Designing an antibody Fv against a plant leucine-rich repeat protein

The target was a leucine-rich repeat-containing N-terminal plant-type domain-containing protein from Pentapetalae, possibly just one domain of it. The site lay across its short repeating strands and the loops beside them.

Target sequence: MWNNISGEIPVEIGNITSLELIFLSGNELTGAVPEQLGFLPNLRIMQIDDNKLSGPIPLSFANLNKTKHFHMNNNSLSGQIPAELSKLPNLIHLLLDNNNFSGILPPELSKTPNLTILYAFLFCPMCIVT

Starting Fv: VH: QVQLVQSGAEVKKPGSSVKVSCKASGGFVEDLIISWVRQAPGQGLEWMGGILPEYGFANYAQKFQGRVTITADESTSTAYMELSSLRSEDTAVYYCARSYYYGEDGNAIWGQGTMVTVSS VL: DIQMTQSPSTLSASVGDRVTITCRASRDIKIFLAWYQQKPGKAPKLLIYLANKLQSGVPSRFSGSGSGTEFTLTISSLQPDDFATYYCQQDYDTLLPTFGGGTKVEIK

Co-folded model of the target and the binder:
Amino acid sequence: MWNNISGEIPVEIGNITSLELIFLSGNELTGAVPEQLGFLPNLRIMQIDDNKLSGPIPLSFANLNKTKHFHMNNNSLSGQIPAELSKLPNLIHLLLDNNNFSGILPPELSKTPNLTILYAFLFCPMCIVT
Amino acid sequence: QVQLVQSGAEVKKPGSSVKVSCKASGGFVEDLIISWVRQAPGQGLEWMGGILPEYGFANYAQKFQGRVTITADESTSTAYMELSSLRSEDTAVYYCARSYYYGEDGNAIWGQGTMVTVSS
Amino acid sequence: DIQMTQSPSTLSASVGDRVTITCRASRDIKIFLAWYQQKPGKAPKLLIYLANKLQSGVPSRFSGSGSGTEFTLTISSLQPDDFATYYCQQDYDTLLPTFGGGTKVEIK
Repeated sequence: MWNNISGEIPVEIGNITSLELIFLSGNELTGAVPEQLGFLPNLRIMQIDDNKLSGPIPLSFANLNKTKHFHMNNNSLSGQIPAELSKLPNLIHLLLDNNNFSGILPPELSKTPNLTILYAFLFCPMCIVT
Repeated sequence: QVQLVQSGAEVKKPGSSVKVSCKASGGFVEDLIISWVRQAPGQGLEWMGGILPEYGFANYAQKFQGRVTITADESTSTAYMELSSLRSEDTAVYYCARSYYYGEDGNAIWGQGTMVTVSS
Repeated sequence: DIQMTQSPSTLSASVGDRVTITCRASRDIKIFLAWYQQKPGKAPKLLIYLANKLQSGVPSRFSGSGSGTEFTLTISSLQPDDFATYYCQQDYDTLLPTFGGGTKVEIK
């Protein structure tokens, strides 16, 4: 949803346990991605791309066992991409390009069971079939 | 192969509403999107809105926000598009088309189209 | 909204000509672009997906290229069956996948 919504993502969103869909693309959101989003047991789609979000991908995101789509591209995210994302059983699309990540692409991501599209540091389609 | 079969042509008066159906013969599957695209005579393709039937989540182009409602009935594998407050410029062929949420294969499957004519 | 601008709007060509149609996006859409052919009275037909992948059953004279904001559809040797209108569509924003304005390819 391409709008001028600004401010930080509220940590209280993590209390909405029935939440399946987050669509916040193309806004002016700032601050860190809340670890509390990783506590959403039913989340299937996290689309927070094209904002001004910063800080690391929370390690709690490795708990998102129902999430199929992580779209976090075009932000100012930093730190290393967590290797633990490779354990997500339903993850099929991981878009992390156009951020400030450091280090190498975790080799564990090649073992992600259903991952078909991976964009990490450069624009490049990659399909991983296991 | 999945097919999309639409309801028949309609003639409507200005100010009324139209509801077009689109049945997916292969059923509604995971990540499916049913989109509605219209084409006025001699004009280009115009995306109106779409629905993720799995979630009941619909999104609309800004131009149609407030006039269009897209719904789906999973038990019949049928999506619906209702356009209200019809005007003569709403005369068009209305298509449904199938895609997947980030499936990246475009719209390979289209309905046959439904002509909606708005005349006084 | 991601706006798609096609050029030219109309193109006159002869059988055997190489035809190039361009599509520009208002922002980076990576490779998430499709091309469609439409003949009067018929639903659009998918030709190319993911910018350069040929849909099954589409003749090899059709090809697509580009990424980011600029894309092209090329018909290497125009055939009589290819006189039609062509549309691009982005699905980078899969919940709002906008079309270009179309390019009509007419016989010269």

All structures and binding effects described here were computed, and none was measured. Heavy- and light-chain residues carry the prefixes H: and L:, target residues carry none, and numbering is sequential along each chain.

The strands presented hydrophobic side chains such as Leu21, Phe23, Ile45, Leu95 and Ile117, mixed with polar Gln47, His69 and His93. The loops supplied basic Arg44 and Lys68 and acidic Glu20, Asp49, Asp50 and Asp97. The starting Fv was the first lead.

Round 1. H:Y55R with L:K30P was predicted to be severely damaging. In CDR-H2, H:Tyr55 had rested against Glu20, Leu21 and Arg44, while L:Lys30 in CDR-L1 had paired with Asp97 and leaned on Tyr119. The variant could not be placed reliably, so its contacts were unknown. Arginine may have been repelled by Arg44, and proline could not keep the salt bridge, but the two effects were inseparable.

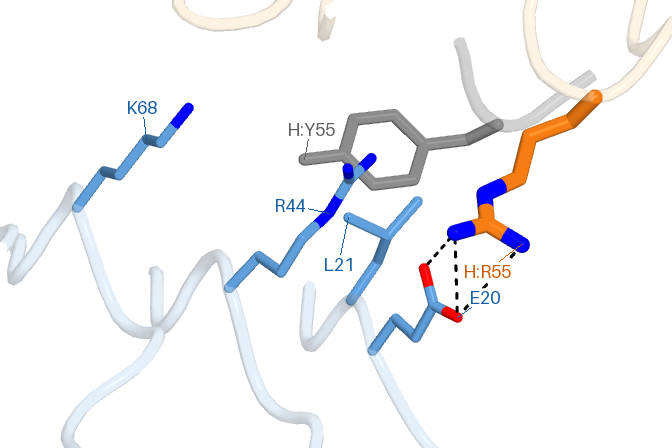
H:Y55R is shown near Glu20, Leu21, Arg44 and Lys68, with the old side chain gray, the new one orange and target residues blue. Only one of the repeated predictions is pictured each time, with dashes for its possible hydrogen bonds; the text goes by what most predictions agree on, which may be fewer bonds.

Round 2. Predicted binding was stronger with H:D31G, in CDR-H1. The aspartate's salt bridge to Lys68 disappeared, and glycine made no lasting contact. The Fv settled differently: H:Glu30 left Lys68 for Arg44, and H:Tyr55 gained a hydrogen bond to Glu20, although H:Glu54 came close to that same acid. The benefit probably came from this repositioning. The variant became the current lead.

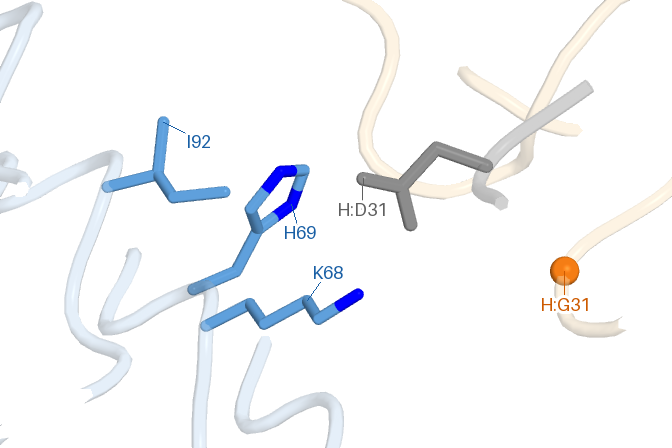
H:D31G is shown with Lys68, His69 and Ile92.

Round 3. H:Y102H, in CDR-H3, was computed to be unfavorable. The tyrosine had lain against Lys68 and made a backbone hydrogen bond to His69, whereas histidine touched His93 instead. H:Glu30 recovered its bridge to Lys68, but H:Tyr55 lost its bond to Glu20. The smaller ring seemingly failed to hold the loop in place, and the lead was kept.

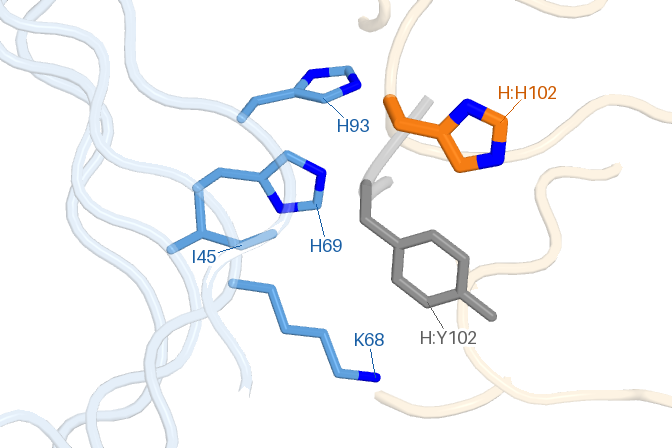
H:Y102H is shown with Ile45, Lys68, His69 and His93.

Round 4. The predicted effect of L:I31Y was strongly negative. This CDR-L1 isoleucine had nestled among Ile117, Met126 and Ile128. Tyrosine kept Ile117 and reached Tyr119 but left the other two, while L:Phe32 lost His93 and L:Thr94 lost Phe23. A long, rigid ring probably fitted this patch poorly and disturbed the neighboring contacts. The change was dropped.

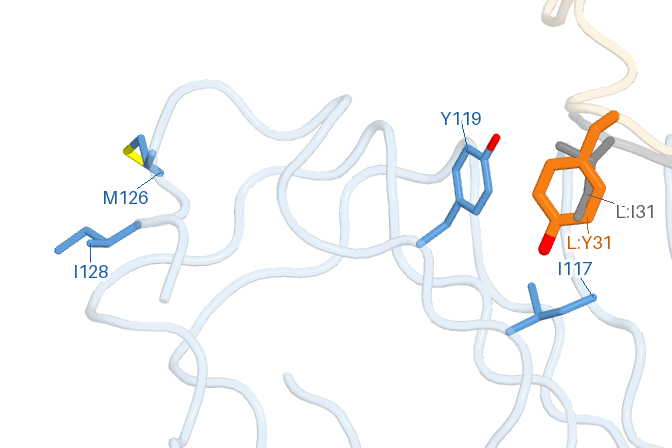
L:I31Y is shown with Ile117, Tyr119, Met126 and Ile128.

Round 5. Combining H:Y102H with L:I31M gave weaker predicted binding, and neither was retained. Histidine again gave up Lys68 and His69, this time for Ile92. Flexible methionine kept Ile117 and Ile128 and traded Met126 for Tyr119. Since the histidine had been unfavorable alone, it could have accounted for the loss, leaving methionine's own effect uncertain.

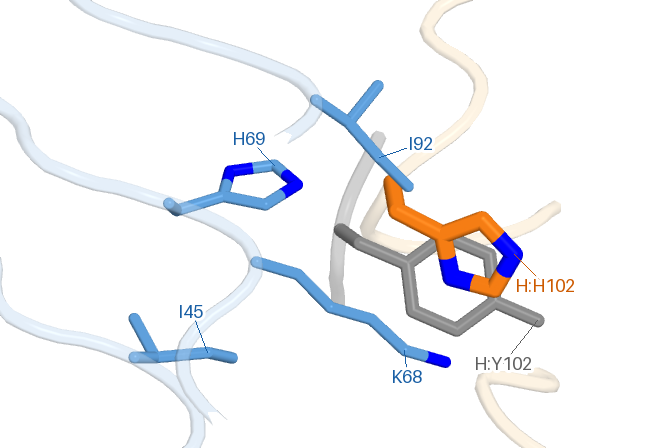
H:Y102H is shown with Ile45, Lys68, His69 and Ile92.

Round 6. H:Y101R was predicted to be damaging. This CDR-H3 tyrosine had covered Leu21 and Ile45 and hydrogen-bonded to Arg44, but arginine only grazed His69. A positive charge was probably a poor match for a hydrophobic patch bordered by Arg44 and Lys68. The current lead stood.

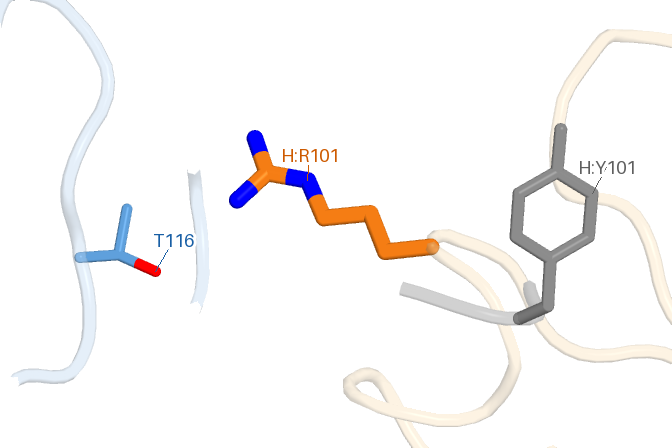
H:Y101R is shown with Thr116, the old binder laid onto the new pose.

Round 7. H:Y55F together with L:Y92T had a negative predicted effect. Phenylalanine stayed against Glu20 and Leu21 and touched Arg44 but, lacking a hydroxyl, lost the hydrogen bonds to Glu20 and Arg44. In CDR-L3, L:Tyr92 had bonded to Asp49, Asp50 and Asn73, while the short threonine merely brushed His71. Either loss of polar contacts could have mattered, and both tyrosines stayed.

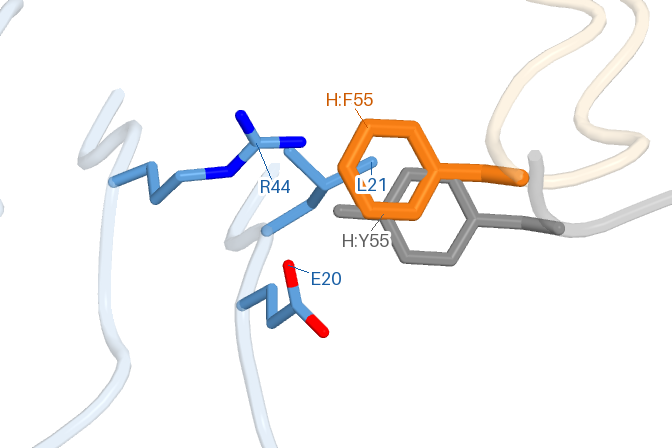
H:Y55F is shown with Glu20, Leu21 and Arg44.

Round 8. H:Y100P with H:Y101L was predicted to be advantageous. Neither residue at H:100 engaged the target consistently, and leucine kept just a light touch on Ile45, giving up Leu21 and Arg44. As the Fv moved, H:Tyr102 left Lys68, hydrogen-bonded to Gln47 and met His71, and H:Glu54 escaped Glu20 at the cost of a bridge to Arg44. Proline may have stiffened CDR-H3, and leucine may have suited the hydrophobic surface, but neither was tested alone. Both entered the current lead.

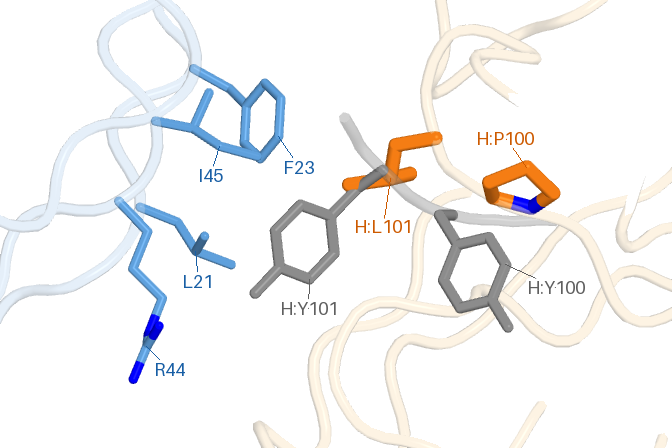
H:Y101L and H:Y100P are shown with Leu21, Phe23, Arg44 and Ile45.

Round 9. The pair H:G103Y and L:D93R was computed to be favorable. Neither original residue had held a stable contact. The new CDR-H3 tyrosine lay against Ile92, and the CDR-L3 arginine met Ser25 and formed salt bridges with Asp49 and Asp50. The Fv readjusted, bringing H:Leu52 onto Phe23, returning H:Glu54 to Arg44 and Glu20, and taking H:Tyr102 off Gln47. Added hydrophobic contact and a charge matched to the acidic loop were both plausible contributors, and both changes were carried forward.

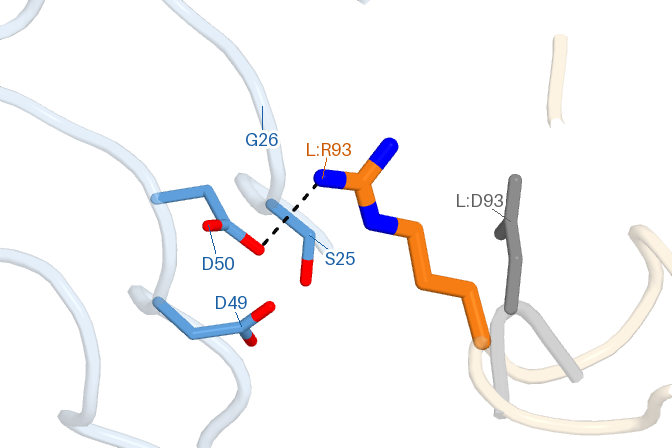
L:D93R is shown with Ser25, Gly26, Asp49 and Asp50.

Round 10. Predicted binding was much weaker with L:F32L and L:Y92Q. In CDR-L1, the phenylalanine had covered the target's Leu95 and Ile117, but leucine scarcely reached Ile117. Glutamine lost the tyrosine's hydrogen bonds to Asp50 and Asn73 and only skimmed Gln47 and His71. L:Arg93 also lost both salt bridges, suggesting that one or both rings helped position it. The pair was discarded.

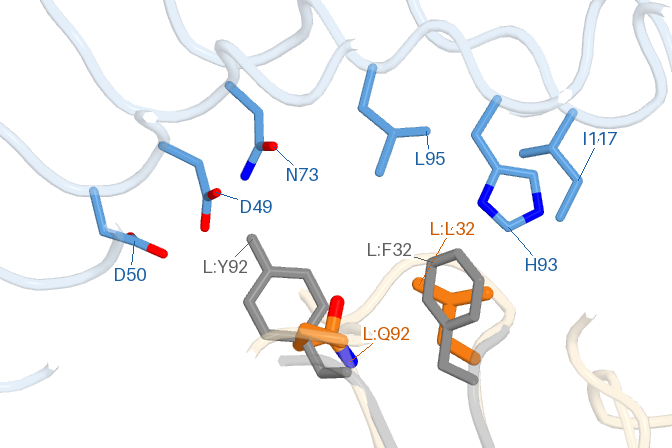
L:Y92Q and L:F32L are shown with the target's Asp49, Asp50, Asn73, His93, Leu95 and Ile117.

Round 11. L:K30S with L:T94Q was computed to be highly unfavorable. The lysine had stretched along Asn73, Leu95 and Tyr119 and paired with Asp97, whereas serine kept only Tyr119. In CDR-L3, glutamine preserved the threonine's hydrogen bond to Gln47 but not its contact with Phe23. Losing the lysine's reach and charge was a plausible cause, though not an isolated one. The lead was unchanged.

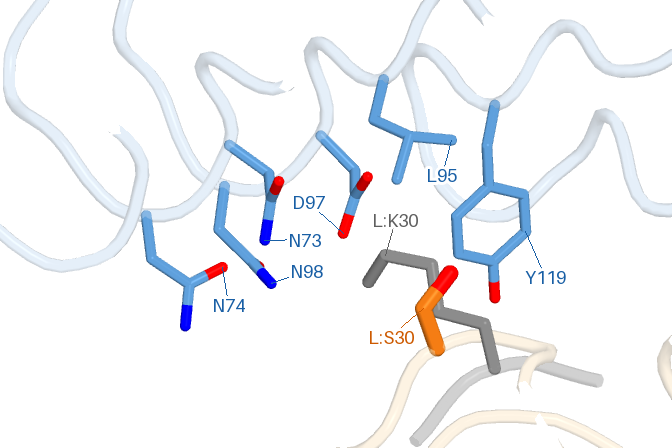
L:K30S is shown with the target's Asn73, Asn74, Leu95, Asp97, Asn98 and Tyr119.

Round 12. The predicted effect of H:Y102L plus H:Y103P was negative. Leucine touched Lys68 and His69 but lacked the tyrosine's contacts with Arg44 and Ile45 and its backbone bond to His69. Proline met His93 rather than Ile92. Smaller side chains probably filled this surface less well, and both tyrosines were retained.

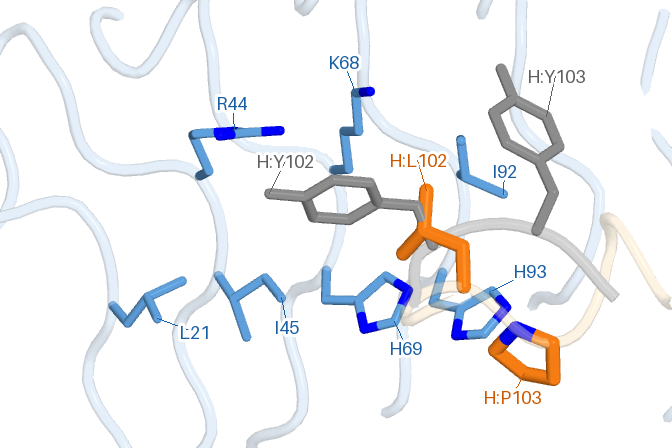
H:Y102L and H:Y103P are shown with Leu21, Arg44, Ile45, Lys68, His69, Ile92 and His93.

Round 13. H:F57L with H:E104Y was predicted to be tolerated, with little net effect. In CDR-H2, leucine kept the phenylalanine's contacts with Met1 and Phe23. In CDR-H3, tyrosine exchanged a hydrogen bond to His93 for packing against His69 and His93. H:Leu52 lost Phe23 and L:Arg93 lost Asp49, so gains and losses may have canceled. The pair was not adopted.

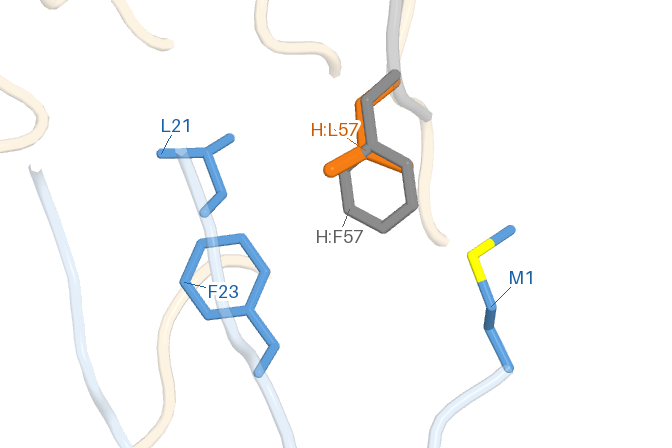
H:F57L is shown with Met1, Leu21 and Phe23.

Round 14. L:L95M and L:L96Y, in CDR-L3, together weakened predicted binding. L:Leu96 had rested on Met1, with L:Leu95 just reaching it, and neither replacement maintained any target contact. H:Leu52 also lost Phe23. The larger side chains may have sat poorly at this edge, and the current lead stayed.

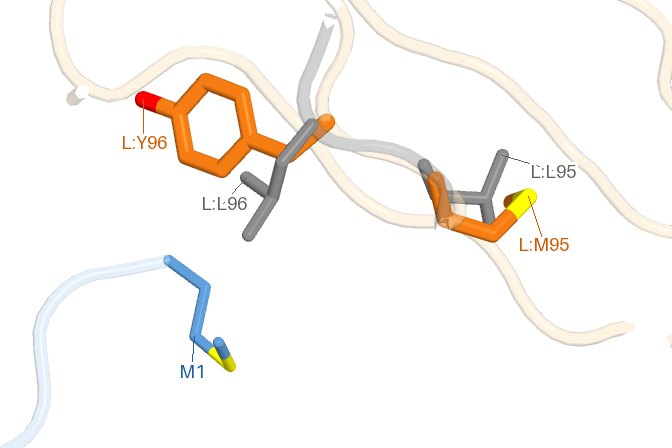
L:L96Y and L:L95M are shown with Met1.

The best design overall came from round 9 and carried H:D31G, H:Y100P, H:Y101L, H:G103Y and L:D93R. Its predicted binding was much stronger than that of the starting Fv, and its interface was modelled with confidence.

Final Fv: VH: QVQLVQSGAEVKKPGSSVKVSCKASGGFVEGLIISWVRQAPGQGLEWMGGILPEYGFANYAQKFQGRVTITADESTSTAYMELSSLRSEDTAVYYCARSPLYYEDGNAIWGQGTMVTVSS VL: DIQMTQSPSTLSASVGDRVTITCRASRDIKIFLAWYQQKPGKAPKLLIYLANKLQSGVPSRFSGSGSGTEFTLTISSLQPDDFATYYCQQDYRTLLPTFGGGTKVEIK

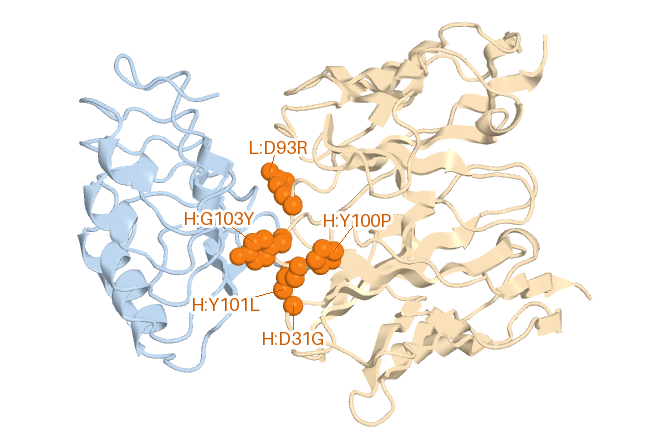
The whole final complex is shown with the target pale blue, the binder pale orange and side chains that differ from the start as orange spheres.

For this target, the predictions favored long, positive side chains facing the acidic loops, with L:Lys30 at Asp97 and L:Arg93 at Asp49 and Asp50. They favored hydrogen-bonding tyrosines at H:55, beside Glu20, and L:92, beside Asp50 and Asn73. Across the strands and their margins they favored broad rings, with H:Tyr102 over Arg44, Ile45 and Lys68, H:Tyr103 on Ile92, and L:Phe32 on Leu95 and Ile117. Leucines served at H:101 against Ile45, alongside H:Pro100, and at L:96 against Met1, while H:57 appeared to accept either phenylalanine or leucine. Most of these preferences rested on paired changes.

The single changes gave the clearest guidance: the predictions favored glycine over aspartate at H:31 and argued against tyrosine at L:31, arginine at H:101 and histidine at H:102. A salt bridge from CDR-H1 to Lys68 did not appear worth preserving at the expense of the overall fit.